Student: The target is a bacterial ISXO2-like transposase domain-containing protein.

Target sequence: MNRGALRPDQWLRLIKLFELELSARKMAVQLKLSYATVYKALTTIRQSIWVHAQQDAGSLLGGEVEVDETYFGGRRKGKRGRGAAGKVPGFGILERQGQVSVEVVPNVQANTVLGLAITKVRRGSIVYTDRYRIYDALMFCGYRHLKIDHGKHFSRGRVYINGLEGFWSWAKEWVIKHHGISAHRFPLYLKELEFRYNHRDQDIFTIIAQYLCDFVPNRD

Starting minibinder: REKYYEFLKKKNLDPKDFEKFLKEKGYKGNEENYFFYFLLFVLKTFKKRNGKIRYEDFEFLLKER

A model of the two together, with the target as the first chain:
């Protein structure tokens, strides 16, 4: 029959292997499926995570939060020009001792990232950034803005607020290890990493299974 | 199929409740959607009972013949 269809046992095993973060190649071996079949099924799982992330009204993050932007990819500068070349900007908010909210954004201009921070962070929160040129306005939006020391002091003897930088480092290593991730798929993968971080203390098998069961019958 | 109903009975779930669930979801005989609605029914029922179900609880279905 169709090569893209998984049996019930294969779906259950795939969800478990996804929880365990096996590579798609190893999953294909374990399930005795082609890489293309596994890739399509994993994309379906990632889409279910993405859809549910968009449906969360999301509690506001608060207390002490870190805010930062980053760039994925882009080691080749612009044969097409600098603004169109392969870098993908990301924006993140990390609640200390809590959850993270991350997005691919179209740009890192003040109106874009400030708007996201205002919609997602509870007023009165302490907001840490390592650069404040685009975040200067936070103090006028009801936040306490604290600048973190610049990168000249990455010695072991200095304490940096690096929860979000740690997330970015993990995300960038994750992307490197998962060869073949195209830039247009970064929103899906970034939301998977957000999901894994926010559920790091939970058994996610049943959560992923429910997301998938809600998604697949209703996508048509 | 009968495998799903055996699983339901083993977990003290009424197959008639699952049939009602399928009707409410508008199930149209697609085998893939049957599995997903079965799994959704099990997950929601255990959540409603404050019961716990894990990957290992599905071992009966993991044995392919």

Tutor: Every structure and binding outcome here is a computed prediction, with no measured affinity behind it.

Student: Does mutating the binder's glutamate 31 to proline strengthen or weaken the complex?

Tutor: It is predicted to strengthen it, and this mutant becomes the template. Neither residue makes steady target contact from this spot in the third helix. Elsewhere, binder Leu40 gains the target's Gln210, while Leu39, Phe58 and Leu62 lose the target's Leu12, Phe205 and Asp9, respectively. Proline may help by stiffening the backbone, but the contacts don't explain the gain.

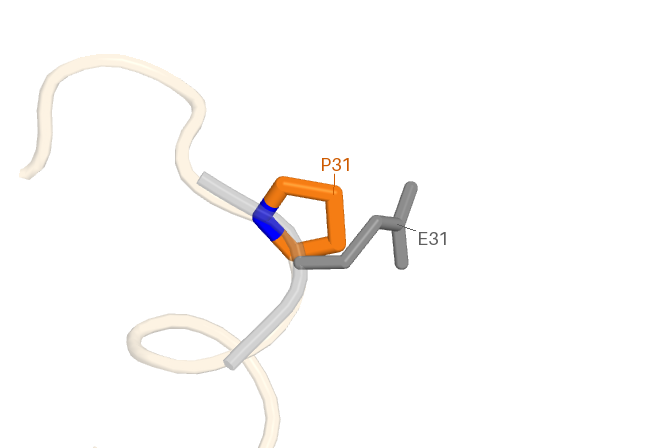
Glutamate 31 to proline, with the old side chain gray and the new one orange; target residues, blue in these close-ups, are too distant to appear. In every panel, a dashed line is a polar contact in that particular model; a bond that most other predictions lack is treated as absent in the text.

Student: Tell me what tyrosine 37 to isoleucine does to affinity.

Tutor: It lowers the predicted affinity. Tyr37, in the third helix, rests against the target's Pro217, which isoleucine only grazes. Aromatic rings stack well on proline, so losing the ring probably matters. Binder Glu32 gains a hydrogen bond to the target's Trp11 and a salt bridge to its Arg219, and binder Phe58 regains Phe205, but these don't compensate.

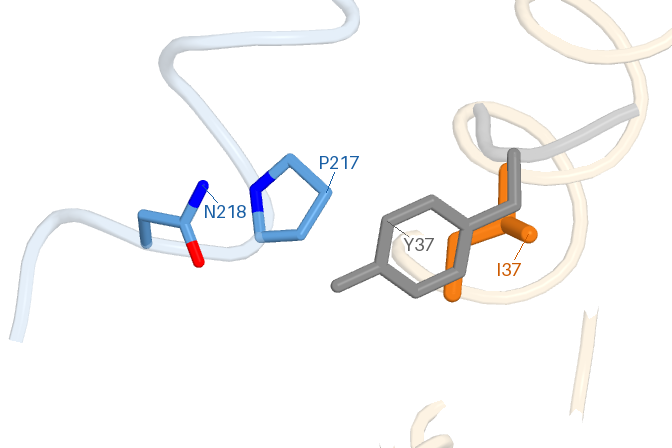
Tyrosine 37 to isoleucine, beside the target's Pro217 and Asn218.

Student: Following leucine 61 to valine, how does the binder compare with the template?

Tutor: It is predicted to bind better, so the template now carries both Pro31 and Val61. From the fourth helix, leucine touches only the target's Leu12, whereas valine nestles against Pro8, Asp9 and Leu12. The compact side chain seems to sit more snugly on this target helix, even though binder Phe35 loses the target's Trp11.

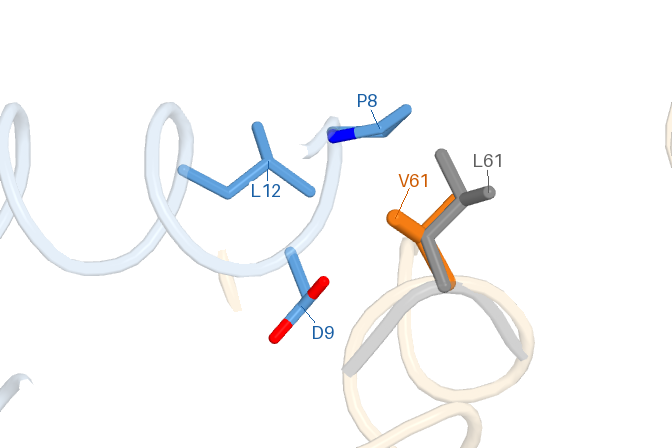
Leucine 61 to valine, with the target's Pro8, Asp9 and Leu12.

Student: Does the arginine 65 to serine mutant retain less affinity?

Tutor: No, it is predicted to retain about the same, and the template stays. Arg65, at the binder's tail, lies near the target's Arg7, another positive charge. Serine removes that pairing and hardly reaches Arg7. Any repulsion may be weak at a chain end free to move.

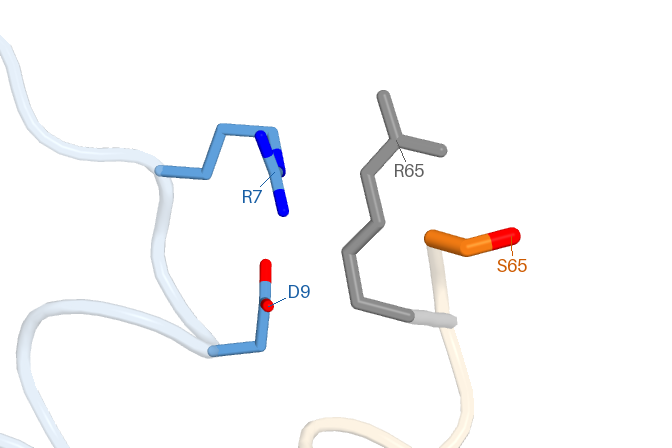
Arginine 65 to serine, near the target's Arg7 and Asp9.

Student: Is valine 61 to aspartate bad news for binding?

Tutor: Yes, predicted binding is worse. Valine's contacts with the target's Pro8, Asp9 and Leu12 vanish, and neighboring binder Leu62 loses Leu12 too. A carboxylate probably suits neither the nonpolar surface nor the negative charge of Asp9. Binder Phe35, Leu39 and Tyr55 pick up the target's Trp11, Leu12 and Arg13, respectively, without making up the loss.

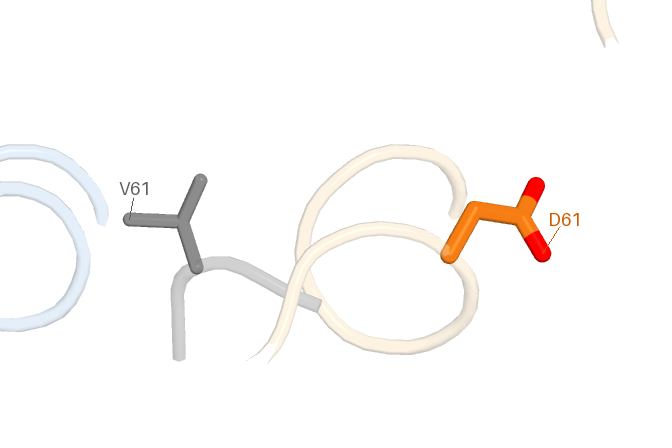
Valine 61 to aspartate, with the old binder laid onto the new pose and no target residue near enough to draw.

Student: Does glycine 51 to glutamate strengthen or weaken the complex?

Tutor: Neither, by prediction, so Gly51 stays. This binder loop position has no steady target contact with either residue, and it appears to accept a charged side chain in place of flexible glycine.

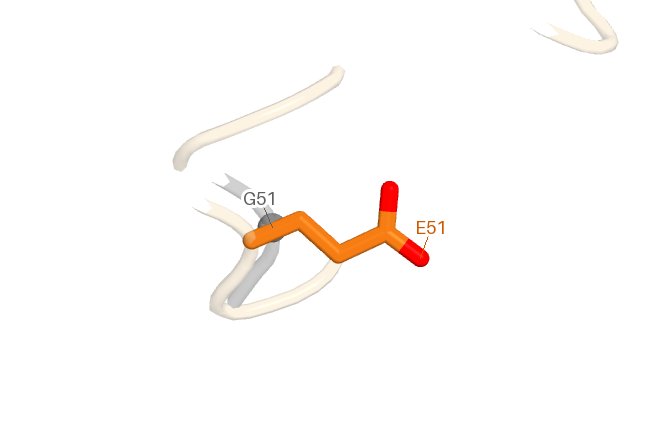
Glycine 51 to glutamate, with no target residue within drawing range.

Student: What does aspartate 14 to serine do to affinity?

Tutor: It leaves the computed affinity essentially unchanged, and the template keeps Asp14. Both residues sit in a binder loop without a lasting hold on the target, so the lost charge has no evident partner there.

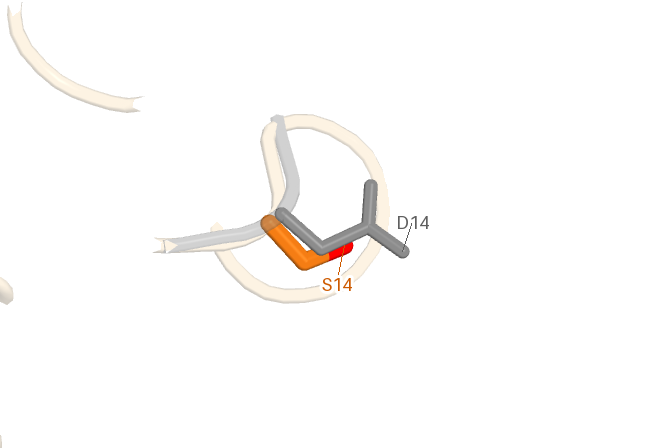
Aspartate 14 to serine, with no target residue close enough to show.

Student: After lysine 63 to glutamate, how does the binder compare?

Tutor: It is expected to bind comparably, and the mutation is not kept. Although position 63 belongs to the fourth helix, neither residue engages the target steadily, which probably explains why even reversing the charge matters so little.

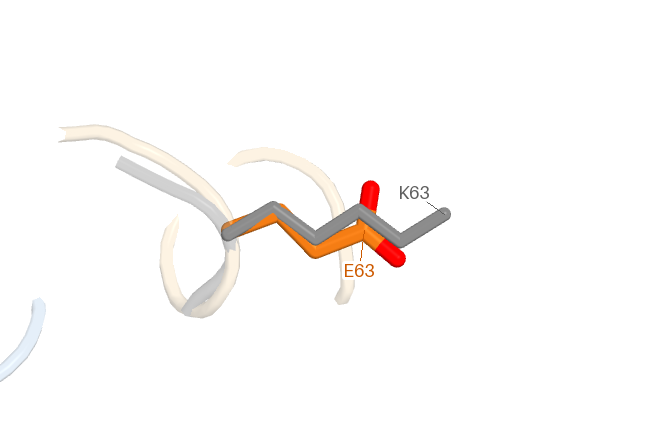
Lysine 63 to glutamate, with no target residue near enough to appear.

Student: Does the arginine 65 to glutamine mutant hold less affinity?

Tutor: No, it holds about the same in the prediction, so Arg65 remains. Glutamine trades the like-charge pairing with the target's Arg7 for contact with its Asp9. As with serine, relieving an apparent repulsion at the tail brings no clear benefit.

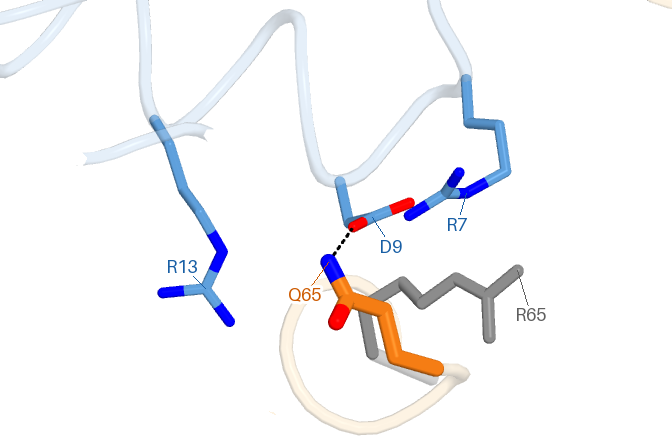
Arginine 65 to glutamine, with the target's Arg7, Asp9 and Arg13.

Student: Is tyrosine 37 to valine bad for binding?

Tutor: Yes, modelled binding is weaker. Valine loses steady contact with the target's Pro217, and binder Leu40 loses the target's Gln210. Together with isoleucine, this suggests that being hydrophobic is not enough here: the side chain needs tyrosine's reach or its flat face.

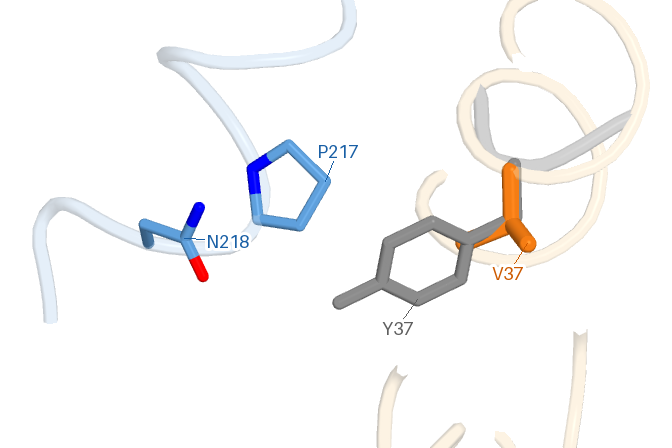
Tyrosine 37 to valine, beside the target's Pro217 and Asn218.

Student: Does leucine 62 to phenylalanine strengthen or weaken the complex?

Tutor: It weakens the predicted complex. Leu62, in the fourth helix, lies against the target's Leu12 and Arg13, and forms a backbone hydrogen bond with Arg13. Phenylalanine touches both and adds Asp9, but the hydrogen bond disappears. The bulkier ring may push the backbone out of position, so wider contact need not mean a better fit.

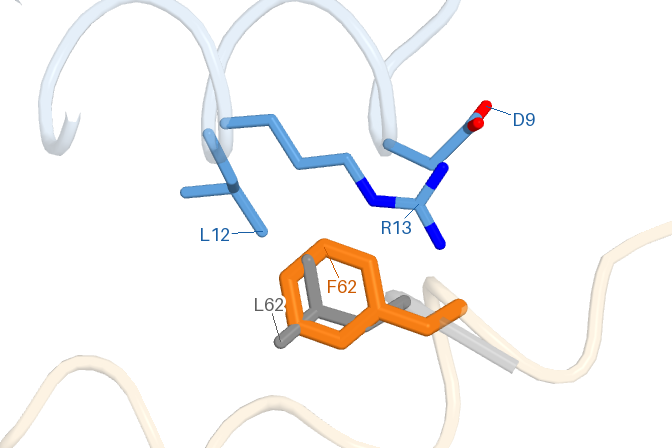
Leucine 62 to phenylalanine, with the target's Asp9, Leu12 and Arg13.

Student: Tell me what tyrosine 55 to aspartate does to affinity.

Tutor: It lowers the predicted affinity sharply. Tyr55, in the fourth helix, lies against the target's Leu12, Lys16 and Phe205. Aspartate gives these up and puts a negative charge near the target's Asp203, probably adding repulsion to lost packing. Binder Leu40 also loses the target's Gln210 and Asp214. Gains elsewhere, including the salt bridge from binder Glu32 to target Arg219, don't rescue it.

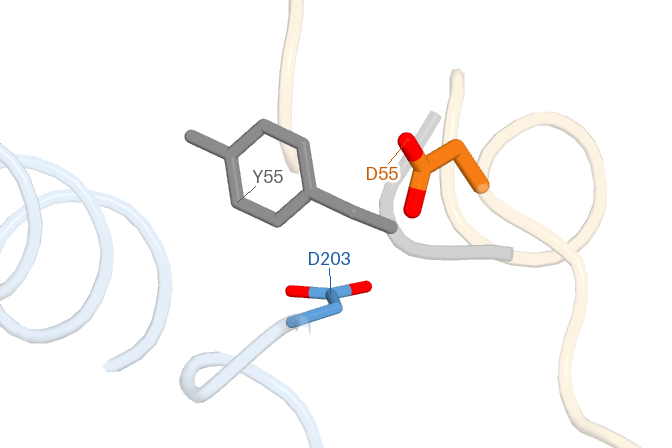
Tyrosine 55 to aspartate near the target's Asp203, with the old binder laid onto the new pose.

Student: Following phenylalanine 35 to isoleucine, how does binding compare?

Tutor: It is predicted to be far worse. Phe35, in the third helix, spans the target's Pro8 and Leu12, while isoleucine reaches only Pro8. Binder Val61 also loses the target's Asp9. The broad ring seems to fill a space that a shorter, branched side chain cannot.

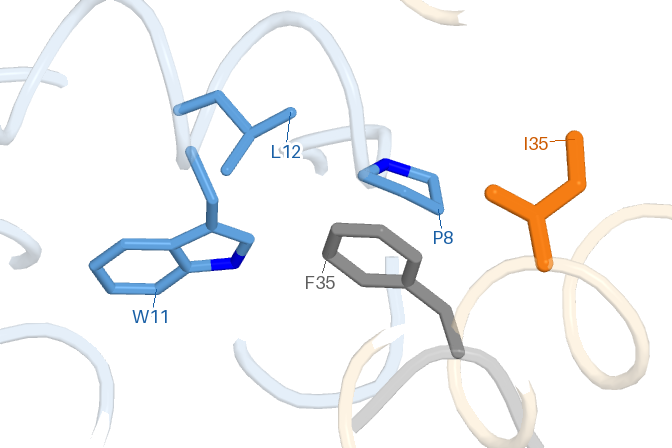
Phenylalanine 35 to isoleucine, with the target's Pro8, Trp11 and Leu12.

Student: Does the valine 61 to methionine mutant retain less affinity?

Tutor: Yes, it is computed to retain less. Methionine keeps the target's Pro8 and Leu12 but loses Asp9, while binder Phe35 gains the target's Trp11 and binder Tyr55 gains its Arg13. With leucine and methionine longer than valine and aspartate charged, this position appears to favor something both small and nonpolar.

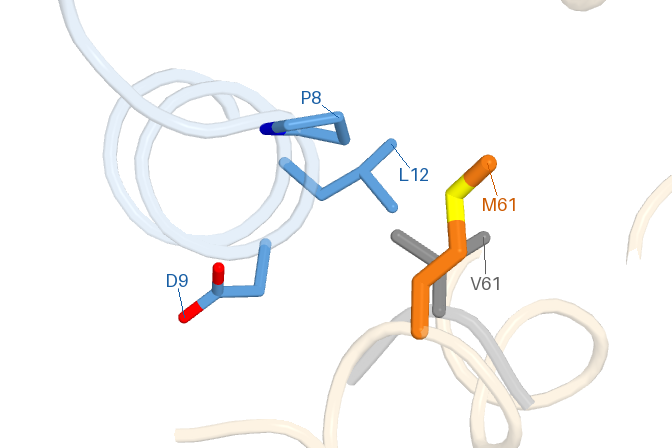
Valine 61 to methionine, with the target's Pro8, Asp9 and Leu12.

Student: Is leucine 43 to alanine bad news?

Tutor: Yes, predicted binding falls steeply. Leu43, in the third helix, fits against the target's Thr206, Ala209 and Gln210, whereas alanine only brushes Gln210, probably leaving a gap. Binder Leu40 loses the target's Gln210 and Asp214 too. New contacts from binder Glu32 to the target's Trp11 and Arg219, and a backbone hydrogen bond between binder Ile53 and target Thr206, don't offset this.

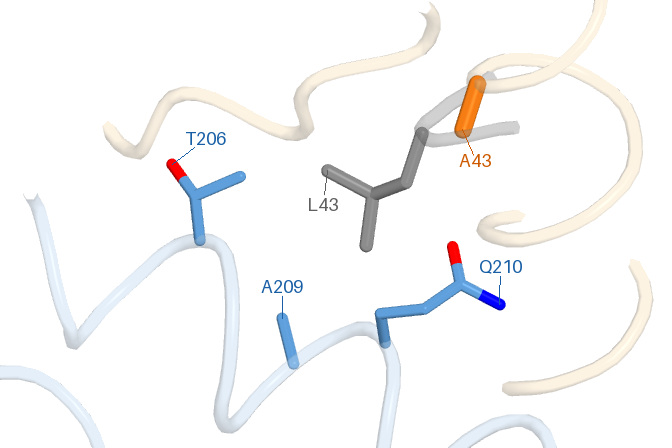
Leucine 43 to alanine, with the target's Thr206, Ala209 and Gln210.

Student: Does asparagine 30 to phenylalanine strengthen or weaken the complex?

Tutor: It is predicted to do neither, so Asn30 stays. Neither residue makes steady target contact from this binder loop, and an aromatic ring seems to add little without a surface to settle on.

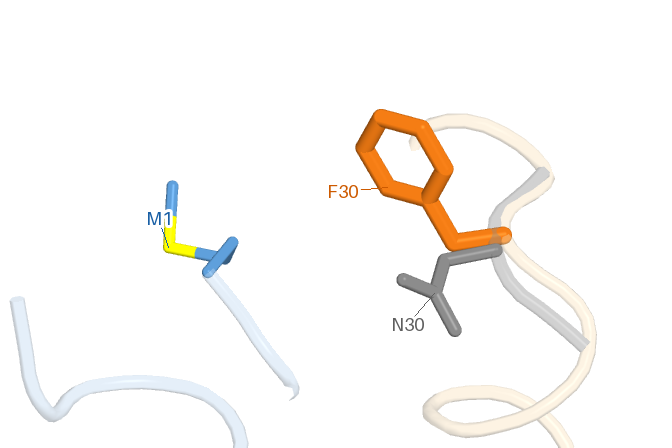
Asparagine 30 to phenylalanine, with the target's Met1.

Student: What does leucine 43 to isoleucine do to affinity?

Tutor: It leaves the predicted affinity about level, and the template keeps Leu43. Isoleucine preserves the contacts with the target's Thr206, Ala209 and Gln210. Set beside alanine, this suggests that nonpolar bulk matters more here than where the side chain branches.

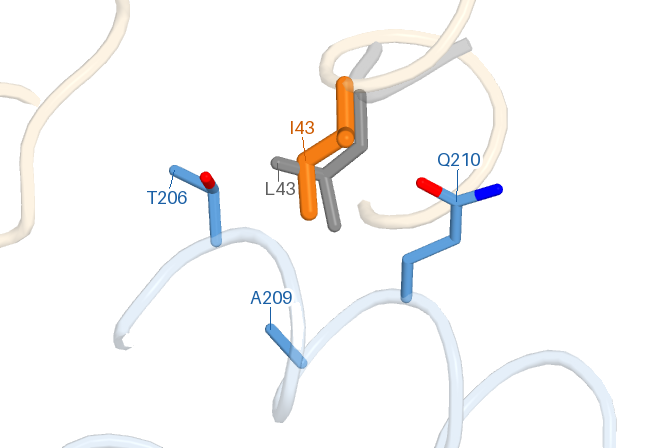
Leucine 43 to isoleucine, with the target's Thr206, Ala209 and Gln210.

Student: After phenylalanine 58 to lysine, how does the binder compare?

Tutor: It is predicted to bind far worse. Phe58, in the fourth helix, leans on the target's Leu12. The lysine mutant has no reliable placement on the target, so its contacts can't be read. Putting a charge in this nonpolar spot could disrupt the interface, the binder's own packing, or both.

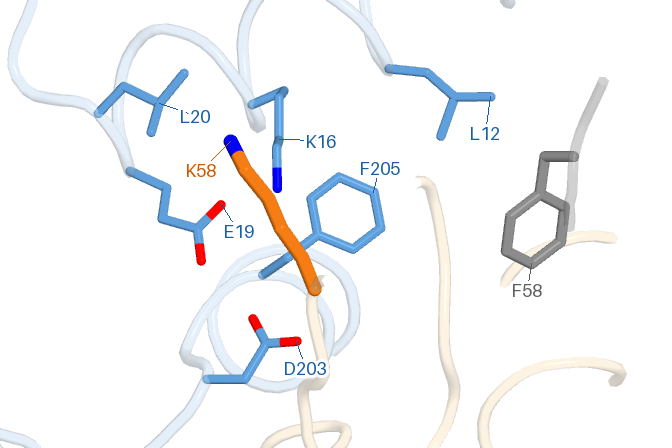
Phenylalanine 58 to lysine, with the mutant laid onto the earlier design's pose beside the target's Leu12, Lys16, Glu19, Leu20, Asp203 and Phe205.

Student: Which design comes out best overall?

Tutor: The template with glutamate 31 to proline and leucine 61 to valine. It is predicted to bind better than the start, with a confidently modelled interface.

Final sequence: REKYYEFLKKKNLDPKDFEKFLKEKGYKGNPENYFFYFLLFVLKTFKKRNGKIRYEDFEFVLKER

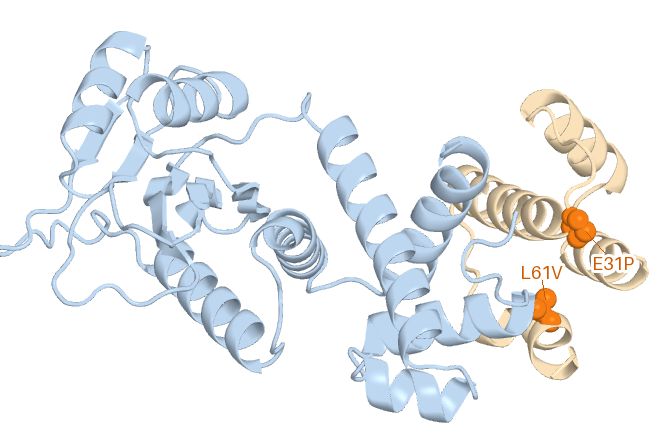
The whole final complex, with the target pale blue, the binder pale orange and the side chains that differ from the start as orange spheres.

Student: So what does this target want from a binder?

Tutor: The predictions favor close, largely nonpolar packing from the binder's third and fourth helices. Around the target's Pro8 and Leu12, they favor aromatic Phe35 and Phe58, compact Val61, and Leu62 with its backbone hydrogen bond to the target's Arg13. Binder Tyr55 bridges the target's Leu12, Lys16 and Phe205.

Along the target's stretch from Thr206 to Pro217, they favor leucine or isoleucine at binder position 43 and tyrosine's ring at 37. Binder Asn33, Phe36, Leu39 and Leu40 also contact this stretch, but their preferences are untested. Away from direct contact, proline is favored at 31, while the mutations at 14, 30, 51, 63 and 65 make little difference.

The predictions argue against the charges tried at binder positions 55, 58 and 61, smaller side chains at 35, 37 and 43, and bulkier ones at 61 and 62. Extra peripheral contacts, even a salt bridge, do not make up for lost central packing in these models.